Scientist: The target is the HTH arsR-type domain-containing protein from Actinophytocola sp.: MDHDEVAERRFDVSRALDNRVRLAVLCALAAGDVPVADLVERMGGTVPGHLTVLRAAGLVDTGLAGRVRLASLHVVALLRALDAVASVERQPSG

The starting nanobody, numbered sequentially along its chain, is: QVQLQESGGGLVQAGGSLRLSCAASERTFSRYSIGWFRQAPGREREFLAQISSDGRSTYYAESVKDRTTISRDNAKNTVYLEMNNLNADDTGIYFCAASYLSFTRDELLYVYWGQGTQVTVSS

A model of the two together, with the target as the first chain:
Amino acid sequence: MDHDEVAERRFDVSRALDNRVRLAVLCALAAGDVPVADLVERMGGTVPGHLTVLRAAGLVDTGLAGRVRLASLHVVALLRALDAVASVERQPSG
Amino acid sequence: QVQLQESGGGLVQAGGSLRLSCAASERTFSRYSIGWFRQAPGREREFLAQISSDGRSTYYAESVKDRTTISRDNAKNTVYLEMNNLNADDTGIYFCAASYLSFTRDELLYVYWGQGTQVTVSS
């Protein structure tokens, strides 16, 4: 894989995570495959556009019968790491 | 699939205390952060408190943190909400919900929701 392609992928992933609805979509998919219609019902009409961004970043795939799923277990690991980092208690300045 | 059930609602006198439970039968319940929300008639649902999956971190809405305690017993797949010094503004339907993420008040990030339990505070 070209080094420039990998570098661009990292930015695509970072941008994809910087959105409330996209993060919610990923969390819902961590629990299992979900039909696009169900995501739209829960999260609104912007979902198809968000799925395009998530798919382009390699975070989700469209499966059989219009179901959406996380692209790999690495995405689950990414969500858990994001949570772990966000949850670190800050130490007082010393 | 996680099915959540709230209990412990009902009629409470002003100045009294509320003790709610959120239970699930799924063993994977311990892998989720659990939040409590409430909804008064005609108002938007509001975040009250969250407890992390291992029970070690808690996060409270500023408006209730001085009188609210959230706790969990993962051996019993149950999360508890205790709120003291109730007033009429505490009347509403109380919901528990599960999320993959800690420290979030954003209801969109909660994947599973209970059906809610009514709490009514009489003056």

Colleague: All structures and binding changes here are computed, with none confirmed by measurement.

Scientist: In the binder's CDR3, Tyr100 packs against target Ala30 and hydrogen-bonds to its backbone, while Asp106 forms a salt bridge with target Arg20. How do phenylalanine in place of Tyr100 and arginine in place of Asp106 look for binding?

Colleague: Poor; predicted binding deteriorates, and no reliable pose emerges. Arginine facing Arg20 could turn attraction into repulsion, though the mutations aren't separated.

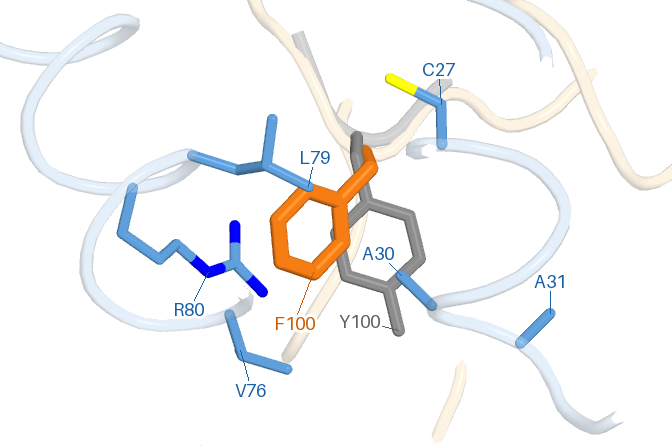
Phenylalanine replacing Tyr100 near target Cys27, Ala30 and Arg80, with the old side chain gray, the new orange and target residues blue. These views use one predicted model apiece and draw its polar contacts as dashes; the text goes by what most predictions agree on, which may be fewer bonds.

Scientist: Further along CDR3, Leu108 rests against target Arg20 and Met43, and Leu109 against Leu23 and Ala24. How would binding shift with aspartate in place of Leu108 and valine in place of Leu109?

Colleague: It would likely weaken, and the binder's placement becomes uncertain. Both side chains shrink and one gains a charge, probably spoiling the hydrophobic fit.

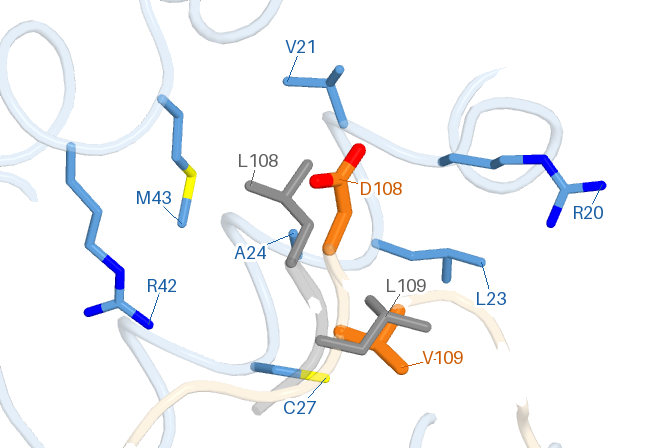
Aspartate at 108 and valine at 109 near target Arg20, Leu23, Ala24 and Met43.

Scientist: CDR3's Ser102 hydrogen-bonds to target Asp83 through both backbone and side chain. Would you expect tyrosine in place of Ser102 to destabilise the complex?

Colleague: Yes, it is likely destabilised, with no dependable pose. A rigid ring may be unable to reproduce serine's bond to Asp83.

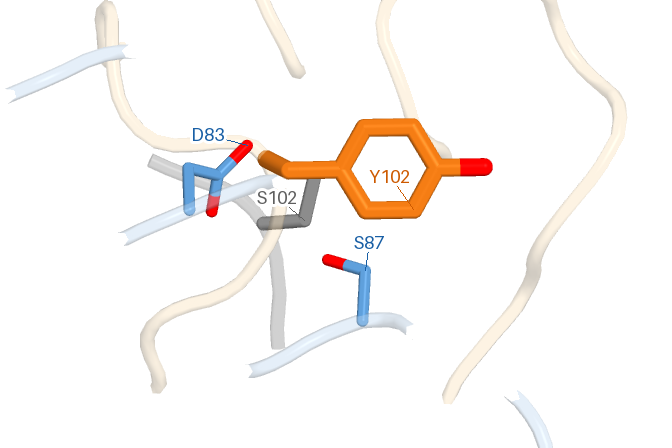
Tyrosine at 102, laid onto the earlier design's pose, beside target Asp83 and Ser87.

Scientist: Tyr110, also in CDR3, bonds through its backbone to target Arg42. Does glutamate in place of Tyr110 do anything to binding?

Colleague: Yes, it is predicted to weaken it, leaving the arrangement unresolved. A backbone bond needn't depend on the side chain, so that contact doesn't explain the loss.

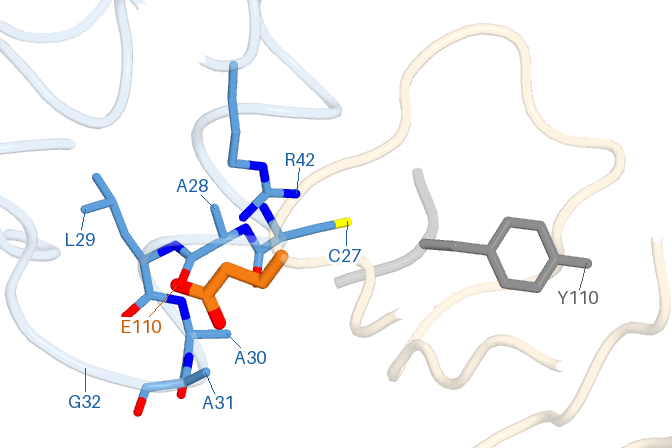
Glutamate at 110, laid onto the earlier design's pose, near target Ala28, Ala31 and Arg42.

Scientist: Take phenylalanine in place of Tyr100, by target Ala30, with arginine in place of Leu108, by target Arg20 and Met43. Can that be regarded as beneficial?

Colleague: No, it is computed to be detrimental, without a convincing pose. Positive charge near Arg20 is a plausible cause, but phenylalanine could contribute.

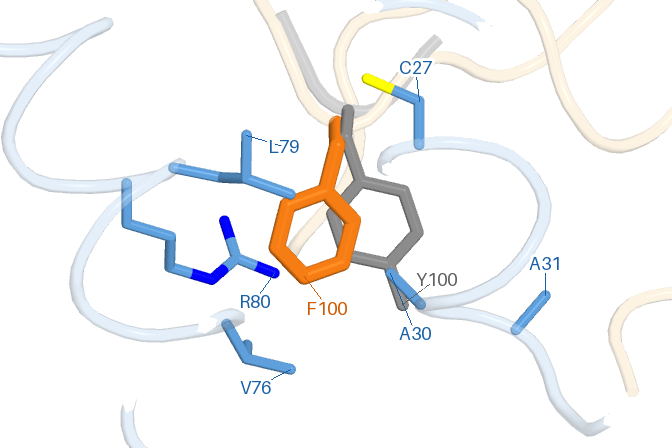
Phenylalanine replacing Tyr100 near target Ala30, Val76 and Leu79.

Scientist: Does glutamate in place of Ser102, the hydrogen-bonding partner of target Asp83, strengthen or weaken the complex?

Colleague: It is expected to weaken it, and the binder finds no clear position. The two carboxylates probably repel.

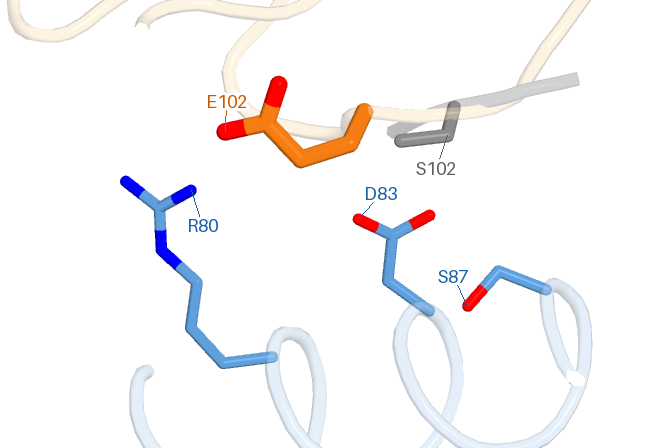
Glutamate at 102 near target Arg80, Asp83 and Ser87.

Scientist: At those same Ala30 and Asp83 contacts, how do phenylalanine in place of Tyr100 and arginine in place of Ser102 look?

Colleague: Promising: predicted binding improves, and this mutant becomes the working design. Phe100 loses the hydrogen bond but packs against target Cys27, Ala30, Val76 and Arg80. Arg102 keeps the backbone bond to Asp83, forms a salt bridge with it and hydrogen-bonds to Ser87. Complementary charge may help, since phenylalanine also appeared in losing mutants, but neither mutation is isolated.

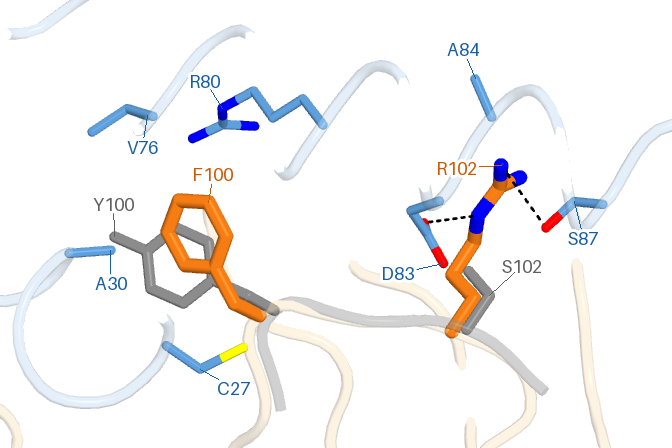
Phenylalanine at 100 and arginine at 102 with target Cys27, Val76, Arg80, Asp83 and Ser87.

Scientist: CDR1's Tyr32 grazes target Ala31, and CDR3's Phe103 leans on target Ser87. How would binding shift with phenylalanine in place of Tyr32 and valine in place of Phe103?

Colleague: It would likely weaken relative to the working design, with the pose in doubt. Losing Phe103's ring might cost packing or loop support, but these modest contacts settle little.

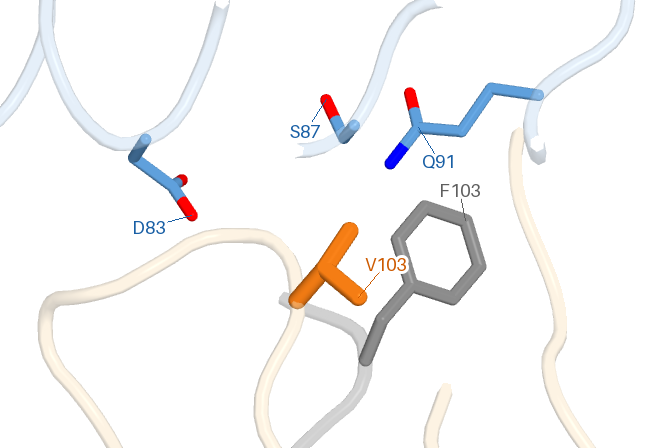
Valine replacing Phe103 near target Asp83, Ser87 and Gln91.

Scientist: CDR2's Ser53 has no consistent target contact, while Phe100 sits among target Cys27, Ala30, Val76 and Arg80. Would tryptophan in place of Ser53 and methionine in place of Phe100 destabilise the complex?

Colleague: No, it is likely stabilised greatly, and the working design takes both. Met100 packs against Cys27, Leu79 and Arg80, and its backbone hydrogen-bonds to Arg80. Trp53 only brushes Arg80 and Asp83, and Phe103 leaves Ser87. Flexible methionine may fit better than a ring, though tryptophan could share the credit.

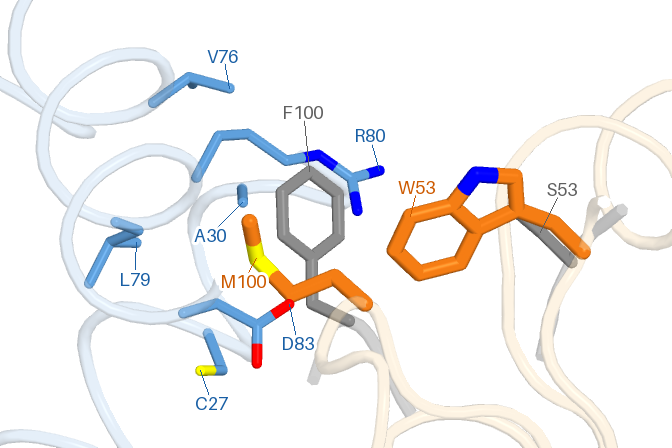
Methionine at 100 and tryptophan at 53 with target Cys27, Leu79, Arg80 and Asp83.

Scientist: Leu109 lies against target Leu23 and Ala24. Does phenylalanine in place of Leu109 do anything to binding?

Colleague: Yes, it strengthens predicted binding and joins the working design. Phe109 keeps both contacts and reaches Arg20 and Cys27, although binder Val111 loses Cys27. The ring probably covers more of this helical surface, consistent with the earlier loss when valine was one of two mutations.

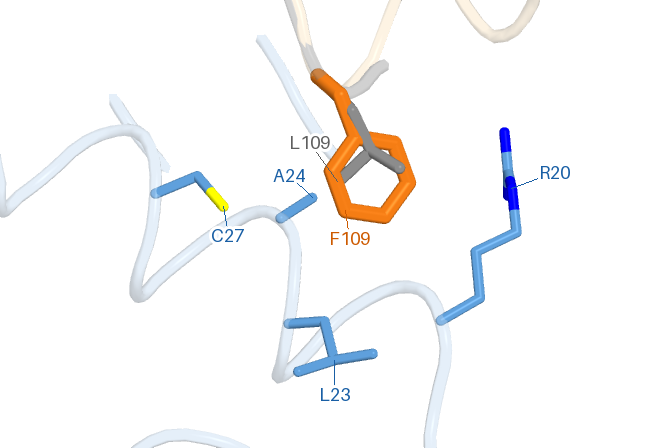
Phenylalanine at 109 against target Arg20, Leu23, Ala24 and Cys27.

Scientist: Leu108 now contacts target Arg20, Val21, Ala24 and Met43, with a backbone bond to Arg42. CDR3's Val111 touches target Ala28 and Ala31. Are glutamine in place of Leu108 and lysine in place of Val111 beneficial?

Colleague: No, they are predicted to be severely detrimental, and no trustworthy pose remains. Both put polar groups against largely nonpolar surface, so either could be responsible.

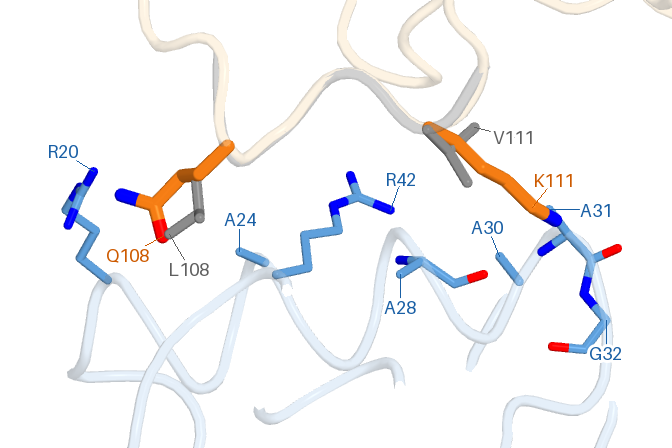
Glutamine at 108 and lysine at 111, laid onto the earlier design's pose, near target Arg20, Ala24, Ala28 and Ala31.

Scientist: Arg102 currently keeps its backbone bond to target Asp83 and packs against Ser87. Do lysine in place of Arg102 and methionine in place of Leu108, on that Val21 and Met43 patch, strengthen or weaken the complex?

Colleague: They weaken the modelled complex. Lys102 retains the backbone bond but loses Ser87. Met108 keeps Val21, Ala24 and Met43 but loses Arg20 and the Arg42 bond, while binder Val111 leaves Ala31. Shape seems to matter beyond charge and hydrophobicity, though the mutations' shares are unknown.

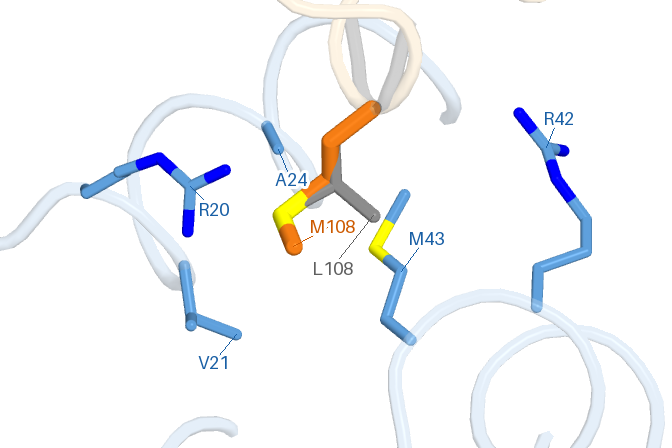
Methionine replacing Leu108 near target Arg20, Val21, Ala24, Arg42 and Met43.

Scientist: CDR3's Leu101 packs against target Asp83. How does histidine in place of Leu101 look, again with methionine in place of Leu108?

Colleague: Very poor; predicted binding deteriorates sharply, and the pose is unreliable. Met108 allowed a defined pose in the previous mutant, so suspicion falls on histidine, whose polar ring may fit badly.

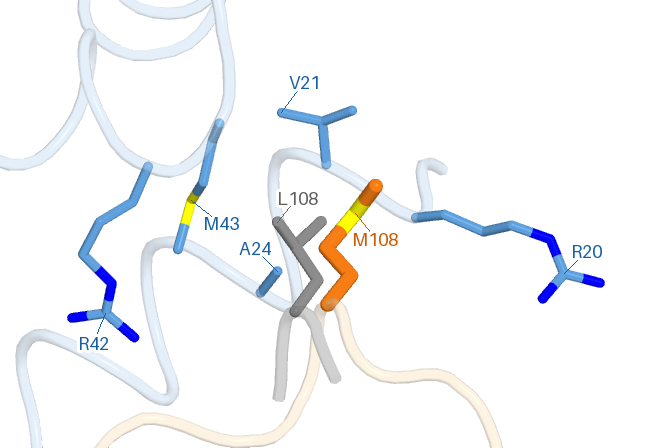
Methionine at 108 beside target Val21, Ala24 and Met43.

Scientist: Met100 nestles among target Cys27, Leu79 and Arg80. How would binding shift with glutamate in place of Met100 and histidine in place of Leu101, beside Asp83?

Colleague: It would likely weaken greatly, with no credible placement. Burying a carboxylate against Cys27 and Leu79 could be costly despite nearby Arg80, but histidine also accompanied the previous large loss.

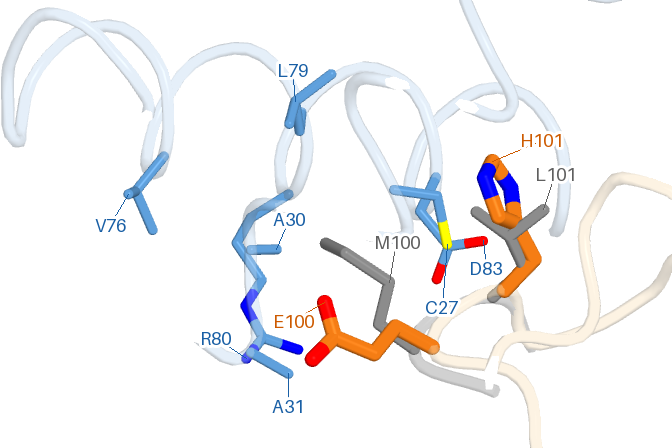
Glutamate at 100 and histidine at 101 near target Cys27, Leu79, Arg80 and Asp83.

Scientist: CDR1's Arg31 bonds through its backbone to target Arg80, and CDR2's Asp54 has no lasting contact. Would aspartate in place of Arg31 and asparagine in place of Asp54 destabilise the complex?

Colleague: Yes, it is likely destabilised. Asp31 keeps the backbone bond and Asn54 still makes no steady contact, so the contacts offer no explanation.

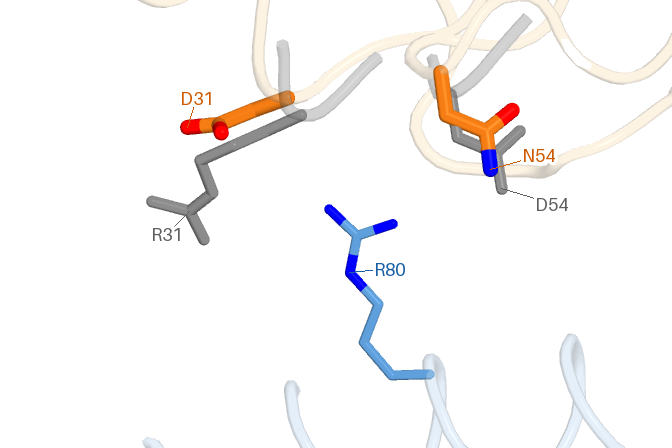
Aspartate at 31 and asparagine at 54 with target Arg80.

Scientist: Does tyrosine in place of Met100, at the target's Cys27, Leu79 and Arg80, do anything to binding?

Colleague: Yes, it is predicted to weaken it. Tyr100 keeps the backbone bond to Arg80, adds a side-chain bond to it and packs against Ala30 and Arg80. However, it loses Cys27 and Leu79, and binder Val111 leaves Ala31. That hydrophobic packing appears worth more than the added bond.

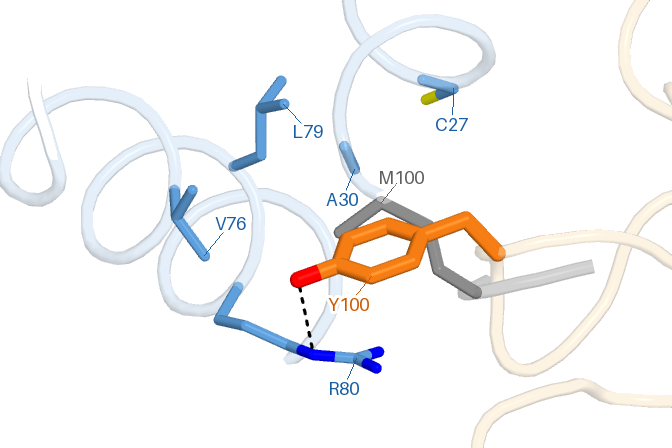
Tyrosine replacing Met100 near target Cys27, Ala30, Leu79 and Arg80.

Scientist: Which design comes out best?

Colleague: The one carrying Trp53, Met100, Arg102 and Phe109, with a confidently modelled interface and far better predicted binding than the start: QVQLQESGGGLVQAGGSLRLSCAASERTFSRYSIGWFRQAPGREREFLAQISWDGRSTYYAESVKDRTTISRDNAKNTVYLEMNNLNADDTGIYFCAASMLRFTRDELFYVYWGQGTQVTVSS

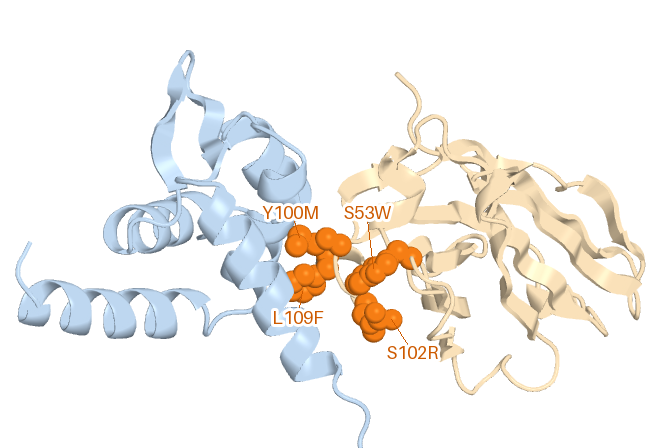
The whole final complex, with the target pale blue, the binder pale orange and side chains differing from the start as orange spheres.

Scientist: What does this target want from a binder?

Colleague: The predictions favor a CDR3 that lays hydrophobic side chains across the target's helices: flexible methionine at 100 against Cys27 and Leu79, leucine at 108 against Val21 and Met43, phenylalanine at 109 over Leu23 and Ala24, and valine at 111 against Ala28 and Ala31. They also favor Leu101 and Arg102 by target Asp83, and Asp106 paired with Arg20. Backbone bonds tie binder positions 31 and 100 to Arg80, 102 to Asp83, and 108 and 110 to Arg42.

They disfavor tyrosine at 100, tyrosine or glutamate at 102, and glutamate at 110. On the less certain evidence of paired mutations, they also argue against positive charge near Arg20, histidine at 101, and polar or charged side chains on the hydrophobic patches.